# Reshaping a nanobody around a target arginine

An arginine on a strand of the target lies among the starting nanobody's aromatic rings, with phenylalanines against it and a tyrosine hydrogen-bonded to it. The target is a bacterial protein containing a putative ATP-dependent zinc protease domain. All structures and binding outcomes here are computed, not measured.

Target sequence: MTSLDIIGRAEKVTFPSLRIRKVPAKIDTGADASSIWCSKSRIIKGELRCVLFGPASEHYSGDIVIFKKRDFDLTRVANSFGHKQLRYKVKIPMEVKGRTINATFTLTDRSTKLYPVLIGRSTLQGKFLVDVRRGSPLHEVESARRKRLKFEMKRIKKELKS

Starting nanobody: QVQLQESGGGLVQAGGSLRLSCKASGITVSIFSMTWYRQAPGKERELVALINRSGRINTVDSVKGRFTISRDNVQNTVYLEMNNLKPEDTAVYYCNAFDGINFNDYWGQGTQVTVSS

The predicted pose of the binder on its target:
């Protein structure tokens, strides 16, 4: 008997095999595939070598991750112009909400996104029910941003009254 | 000019130990991802152990608990401590330095390890 765990709109995930902990992940039922931020990747002597995240990320270290032939493949994804392009996909054991899942991620440039990891339907299916009221959104970052915007709004309102 | 020089190989009886060294020049081992590979005759080269620039270590399951990779930043040298050696560990062992920023790599010429039964 398989029960479905509850997962929120954003969760912290851990990649034990990579020793990377508490990475913010967006839970996105509108996406088919999961993705992880990768700044560089190349096949060298039959192995896929990549650098996860980018210099602007607190999870960036410049470390390489090496995937054997059985743990990576190519996949087709549509770009913003409707054309399909090839991207690597990789298998990485992931801990989330007390479960370990051998999840598949497309390697994607997420440098302009708030979340370095996106969890799509292929990872959620059969394992989770999504409760959008729950989760761990990037509250600390959003709180600082909200405070700054609130301060700027007060300044603008003051200028409008003068 | 980058050079990696392996040493410490040789003939050892099963159950024995060896320590391989990879002395680097032209690069600083602390800012590269340093890897030991091995290649037995007629087989593909395989990763054995990796120490990343951050100090994170990965070791393949077949040698886990028996082999330990380490780095000495003062001597600019990477080691592979090999214990409880088995005949299937017989291979040429290669040191690799990989720059994850520029995606350049460098290889040593290898050192032979032979484990007799």
């Amino acid at each position: 008997m398989t029960s479905l765990d509850i997962i929120g709109r954003a969760e912290k995930v851990t990649f034990p095999s990579l020793r990377i902990r508490k990475v913010p992940a967006k839970i996105d039922t509108g996406a088919d595939a999961s993705s992880i931020w990768c700044s560089k990747s190349r096949i060298i002597k039959g192995e896929l070598r990549c650098v996860l995240f980018g210099p602007a990320s607190e999870h960036y270290s410049g470390d390489i991750v090496i995937f054997k032939k059985r743990d990576f493949d190519l996949t087709r994804v549509a770009n913003s112009f409707g054309h399909k392009q090839l991207r690597y996909k990789v298998k990485i054991p992931m801990e989330v909400k007390g479960r370990t899942i051998n999840a598949t991620f497309t390697l994607t440039d997420r440098s302009t996104k708030l979340y370095p990891v996106l969890i799509g339907r292929s990872t959620l299916q059969g394992k989770f029910l999504v409760d959008v009221r729950r989760g761990s959104p990037l509250h600390e970052v959003e709180s600082a941003r909200r405070k700054r915007l609130k301060f700027e709004m007060k300044r603008i309102k003051k200028e409008l009254k003068s | 000019q980058v050079q990696l020089q392996e040493s410490g190989g040789g003939l050892v009886q099963a159950g024995g130990s060896l320590r391989l060294s990879c002395k680097a020049s032209g690069i600083t081992v602390s800012i590269f991802s340093m890897t030991w590979y091995r290649q037995a005759p007629g087989k593909e080269r395989e990763l054995v152990a990796l120490i990343n620039r951050s100090g994170r270590i990965n070791t393949v399951d077949s040698v886990k608990g028996r082999f330990t990779i380490s780095r000495d930043n003062v001597q600019n040298t990477v080691y592979l401590e090999m214990n409880n050696l088995k005949p299937e560990d017989t291979a040429v062992y290669y040191c690799n330095a990989f720059d994850g920023i520029n995606f350049n790599d460098y290889w040593g010429q290898g050192t032979q390890v032979t484990v007799s039964s």

Numbering runs sequentially along each chain, not by an antibody scheme. The arginine is target Arg49. The binder's CDR3 loop covers it and the strand from Lys40 to Ile44, while CDR2 meets the target loop carrying Asp63 and Ile64. Each step makes replacements in the working design, the best binder so far.

## 1. Position 102

Threonine in place of Asn102 leaves the nanobody about as likely to bind, by the model. Either side chain only grazes target Lys40 and Arg42. Binder Asn58 gains a hydrogen bond to the backbone of target Ser17, without evident benefit. The starting design stays.

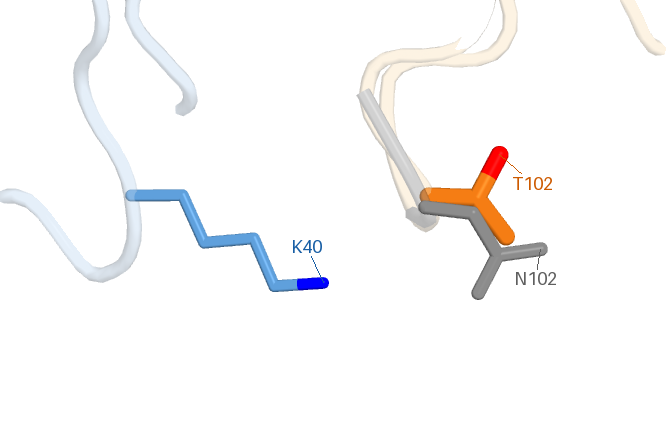
Threonine (orange) in place of Asn102 (gray), with target Lys40 in blue. Each close-up shows one of several predicted models, with close polar atoms joined by dashes; the text counts only contacts that most of the models share.

## 2. Positions 33, 101, 102 and 103

This step puts alanine in place of Ser33, aspartate in place of Ile101, threonine in place of Asn102 and methionine in place of Phe103. By the model, the result is more likely to bind, and it becomes the working design.

Ala33 still rests on target Ile64. Asp101 keeps the backbone hydrogen bond to target Lys40, whose positive charge may suit an acid. Met103 holds target Lys40 through Arg42 but releases Arg49 and Val51, while Thr102 has no lasting contact. Binder Glu44 gains a salt bridge to target Lys69, and binder Asn96 and Gly100 gain hydrogen bonds to Arg49 and Lys40, respectively. No single replacement can take the credit.

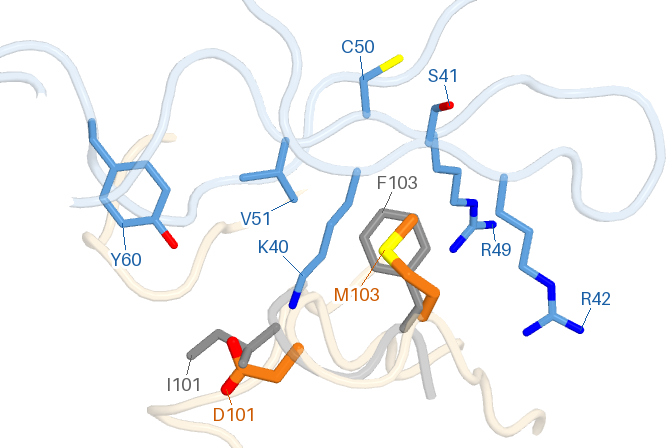
Methionine in place of Phe103 and aspartate in place of Ile101, with target Lys40, Arg42 and Arg49.

## 3. Position 98

With tyrosine in place of Phe98, the model finds the nanobody far less likely to bind. Phe98 lies against target Ile44, Arg49 and Ile64, whereas the variant cannot be placed reliably. The added hydroxyl may fit poorly among these largely greasy neighbours. Phenylalanine stays.

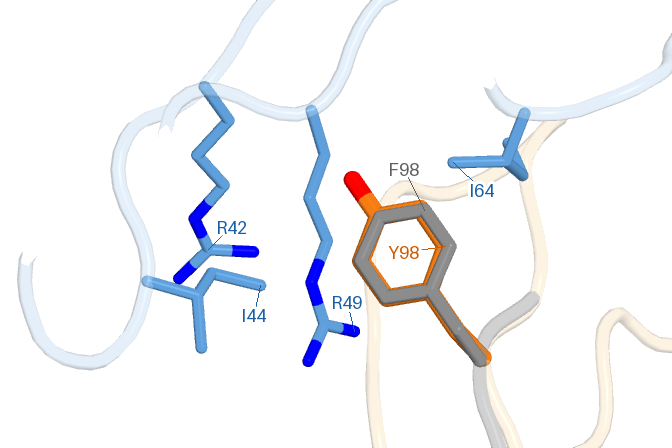
Tyrosine in place of Phe98, with target Ile44, Arg49 and Ile64.

## 4. Positions 33, 56 and 103

Isoleucine in place of Ala33, tyrosine in place of Arg56 and tryptophan in place of Met103 make binding much less likely, by the model, and are dropped. No dependable pose emerges. Tyrosine cannot reproduce Arg56's salt bridge to target Asp63, and the other, enlarged side chains may crowd target Ile64 and the Lys40 strand.

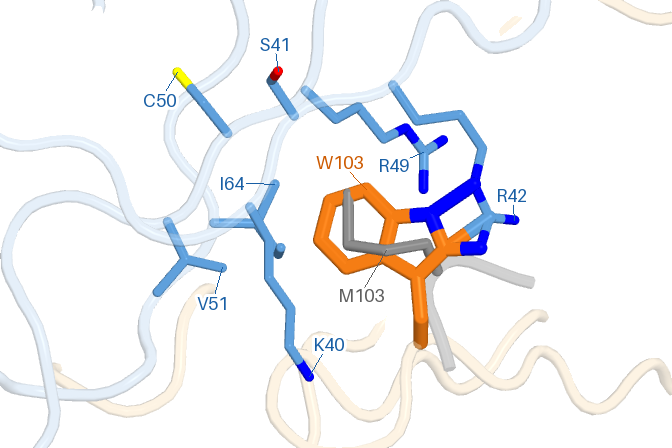
Tryptophan in place of Met103, with target Lys40, Ser41, Arg42 and Arg49.

## 5. Position 98

Tryptophan in place of Phe98 gives a design predicted to be far less likely to bind. Its placement is uncertain, but the double ring is plausibly too large for the space between target Ile44, Arg49 and Ile64. The working design is unchanged.

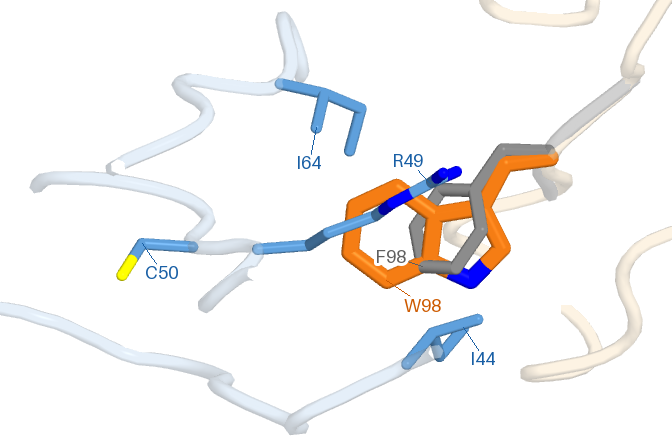
Tryptophan in place of Phe98, laid onto the earlier pose beside target Ile44, Arg49 and Ile64.

## 6. Positions 52, 56, 96 and 101

Here aspartate goes in place of Asn52, phenylalanine in place of Arg56, tyrosine in place of Asn96 and arginine in place of Asp101. Modelled binding becomes far less likely, so none is kept.

The old residues bond to target Ile64, Asp63, Arg49 and Lys40, respectively, while the new ones have no trustworthy arrangement. Repulsion may contribute, since an acid would approach Asp63 and a base would approach Lys40.

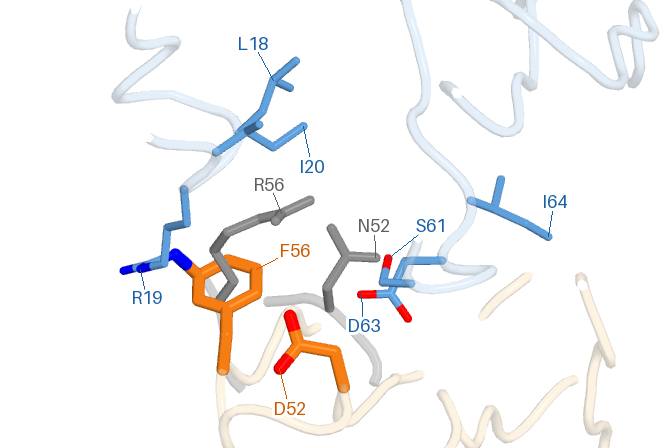
Phenylalanine in place of Arg56 and aspartate in place of Asn52, with target Arg19, Asp63 and Ile64.

## 7. Positions 33, 53 and 100

A variant with valine in place of Ala33, isoleucine in place of Arg53 and phenylalanine in place of Gly100 is much less likely to bind, by the model, and is set aside. The original residues meet target Ile64, Gly62 and Lys40, respectively. Extra bulk at 33 or 100 could obstruct that approach, though there is no reliable structure to confirm it.

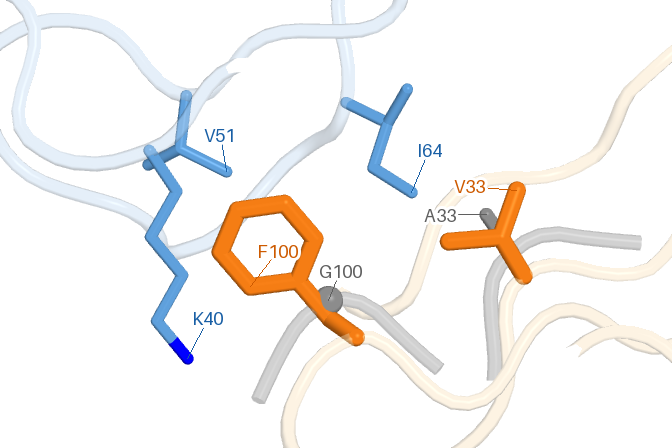
Phenylalanine in place of Gly100 and valine in place of Ala33, with target Lys40, Val51 and Ile64.

## 8. Position 58

With tyrosine in place of Asn58, the nanobody is less likely to bind, by the model. A glancing contact with target Ser17 gives way to one with Lys68, and binder Leu50 settles against target Ile66. These contacts do not explain the decline. Asparagine remains.

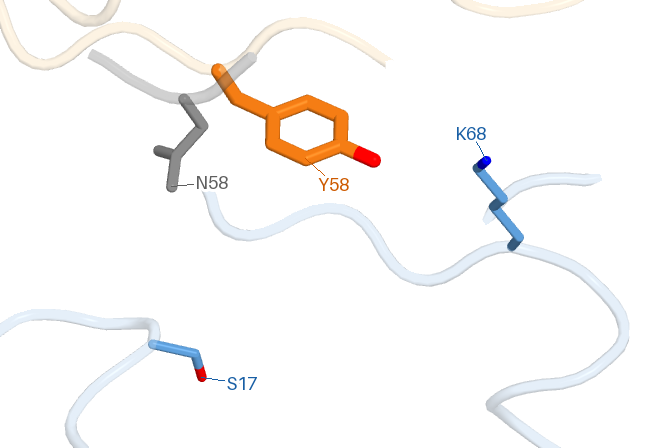
Tyrosine in place of Asn58, with target Ser17 and Lys68.

## 9. Positions 52, 98 and 101

Glutamine in place of Asn52, valine in place of Phe98 and glutamate in place of Asp101 come together. The model makes this design far less likely to bind, and it is discarded. Its pose is unresolved. Glutamine and glutamate lengthen their side chains without changing chemistry, while valine probably cannot span target Ile44, Arg49 and Ile64 as the ring does.

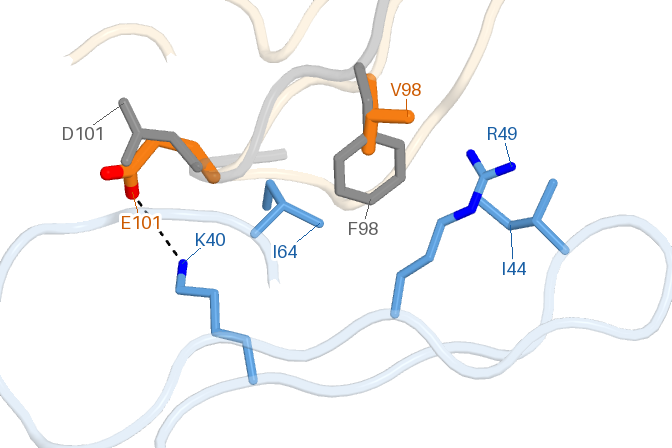
Valine in place of Phe98 and glutamate in place of Asp101, with target Lys40, Ile44, Arg49 and Ile64.

## 10. Positions 33, 53 and 56

With leucine in place of Ala33, tyrosine in place of Arg53 and glutamine in place of Arg56, binding is predicted to be much less likely. The old contacts with target Ile64, Gly62 and Asp63 give way to an uncertain pose. Crowding at Ile64 and loss of the Asp63 salt bridge are both possible causes. The working design stands.

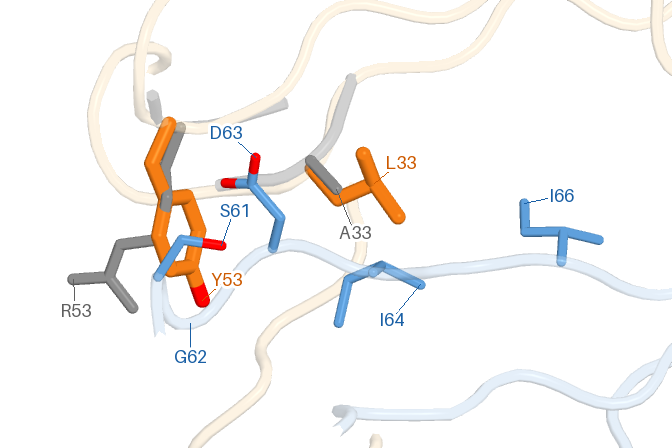
Tyrosine in place of Arg53 and leucine in place of Ala33, laid onto the earlier pose beside target Gly62, Asp63 and Ile64.

## 11. Positions 52, 56, 96 and 105

This step tries serine in place of Asn52, threonine in place of Arg56, aspartate in place of Asn96 and tyrosine in place of Asp105. By the model, the variant is far less likely to bind, and it goes no further.

No convincing complex forms. The shorter residues at 52 and 56 may fall short of target Asp63 and Ile64, while the other replacements alter the partners of target Arg49 and Ile44.

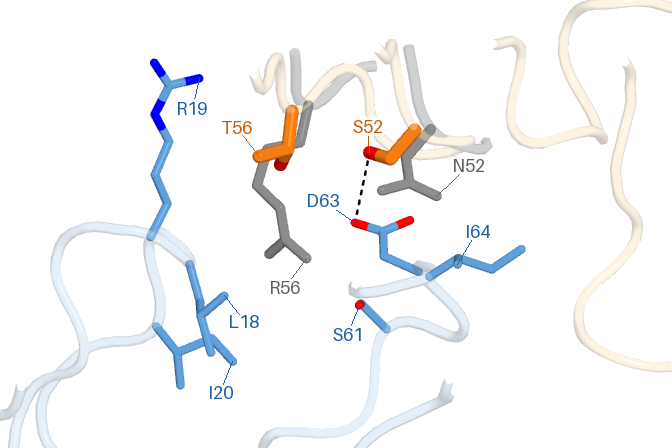
Threonine in place of Arg56 and serine in place of Asn52, with target Arg19, Asp63 and Ile64.

## 12. Position 100

Arginine in place of Gly100 makes the nanobody much less likely to bind in the model, so it is rejected. Glycine's backbone bonds to target Lys40, but the variant has no settled pose. A long, positive side chain may lack room here or be repelled by that lysine.

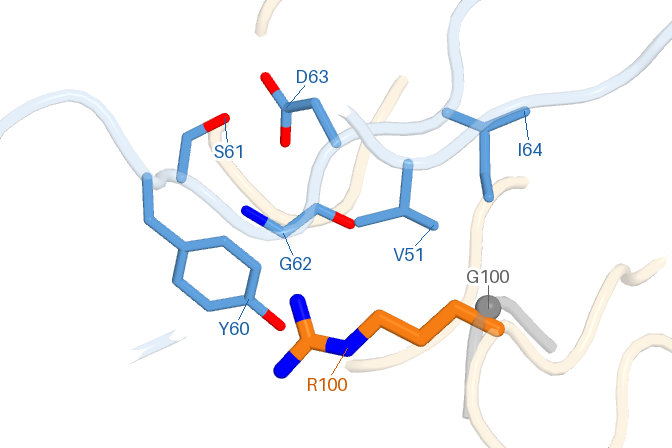
Arginine in place of Gly100, with target Val51, Tyr60, Gly62 and Ile64.

## 13. Position 54

Lysine in place of Ser54 leaves the design far less likely to bind, by the model. Serine hydrogen-bonds to target Asp63 through both backbone and side chain, while lysine yields no credible placement. A close polar fit seems to matter more here than opposite charge. Serine is retained.

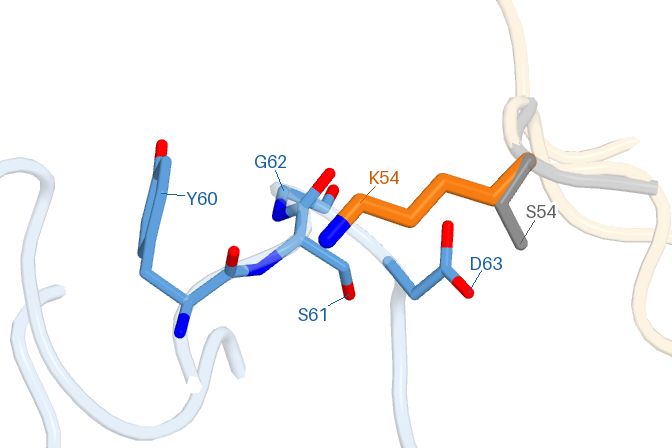
Lysine in place of Ser54, laid onto the earlier pose beside target Tyr60 through Asp63.

## 14. Position 100

With proline in place of Gly100, the model finds the nanobody more likely to bind, and this becomes the working design. The backbone bond to target Lys40 is traded for light touches on Lys40, Val51, Gly62 and Ile64. These hardly explain the gain, but proline's compact ring may steady CDR3 in a suitable shape without the bulk of arginine or phenylalanine.

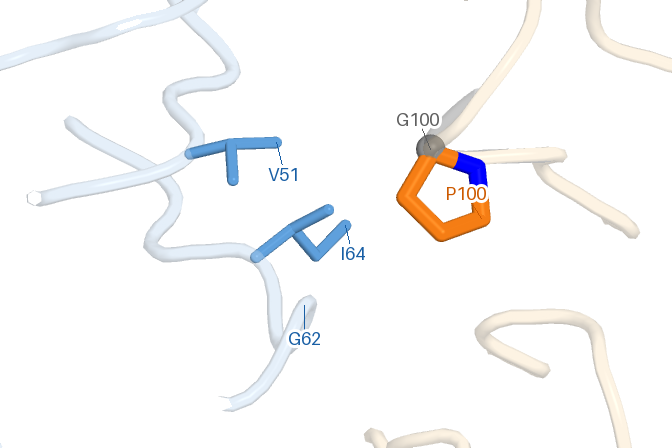
Proline in place of Gly100, with target Val51, Gly62 and Ile64.

## 15. Positions 28, 52 and 104

Serine in place of Thr28, glutamine in place of Asn52 and aspartate in place of Asn104 leave predicted binding about as likely as before, and are not carried forward.

Gln52 preserves the contact with target Asp63 and the bond to Ile64's backbone. Position 28 has no steady partner, and 104 still skims target Arg42. Binder Ser54 loses its backbone bond to Asp63, while binder Arg45 leans on target Lys45 and binder Arg56 nears the like-charged target Arg19.

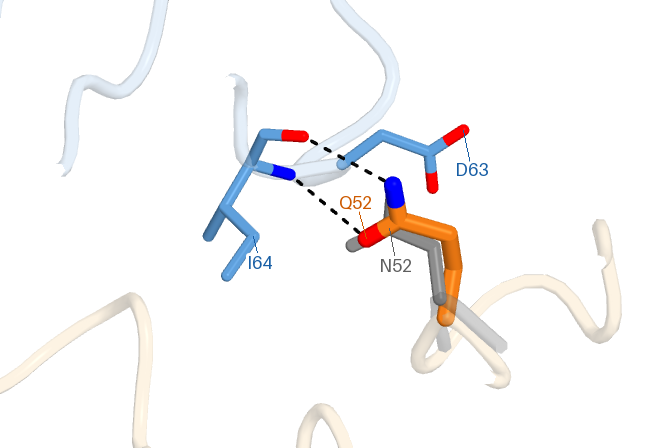
Glutamine in place of Asn52, with target Asp63 and Ile64.

## 16. Positions 32, 35 and 99

Tyrosine in place of Phe32, leucine in place of Thr35 and asparagine in place of Asp99 give a design that is more likely to bind, by the model. All are kept.

None of the old residues touches the target consistently, and of the new ones only Leu35 does, resting against Arg49. That added nonpolar packing may help, although this step does not isolate it. Binder Arg56 also comes close to the positive charge of target Arg19.

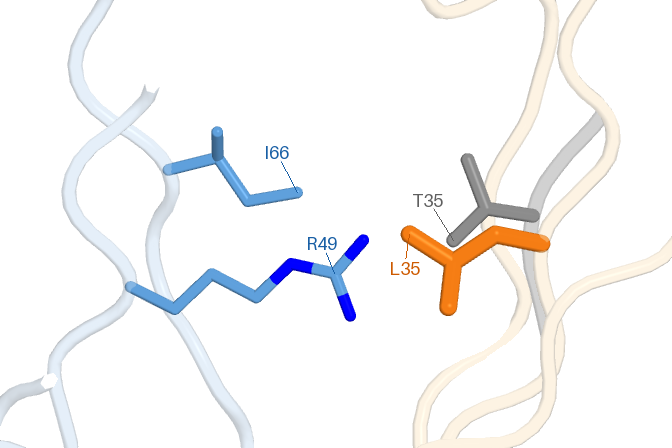
Leucine in place of Thr35, with target Arg49 and Ile66.

## The resulting design

The best design combines steps 2, 14 and 16. By the model, it is far more likely to bind than the start, and its interface is predicted with confidence.

Final nanobody: QVQLQESGGGLVQAGGSLRLSCKASGITVSIYAMLWYRQAPGKERELVALINRSGRINTVDSVKGRFTISRDNVQNTVYLEMNNLKPEDTAVYYCNAFNPDTMNDYWGQGTQVTVSS

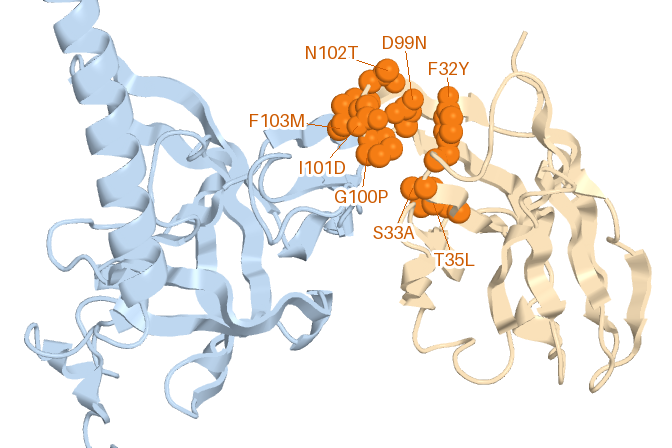
The final complex, with the target pale blue, the binder pale orange and side chains that differ from the start as orange spheres.

## What this target wants

The predictions favor phenylalanine at binder position 98, against target Ile44, Arg49 and Ile64. Around Arg49, the preferred design offers nonpolar Leu35 and hydrogen bonds from Tyr37 and Asn96. It meets the target's Asp63 loop with an amide at 52, a small hydroxyl at 54 and a positive arginine at 56. Proline is favored at 100, next to the backbone bonds that Asp101 and Met103 make to target Lys40 and Arg42.

The model disfavors tyrosine or tryptophan at 98, lysine at 54, arginine at 100 and, less sharply, tyrosine at 58. Enlarging Ala33 or replacing Arg56 also looks risky, though that evidence comes only from combined replacements.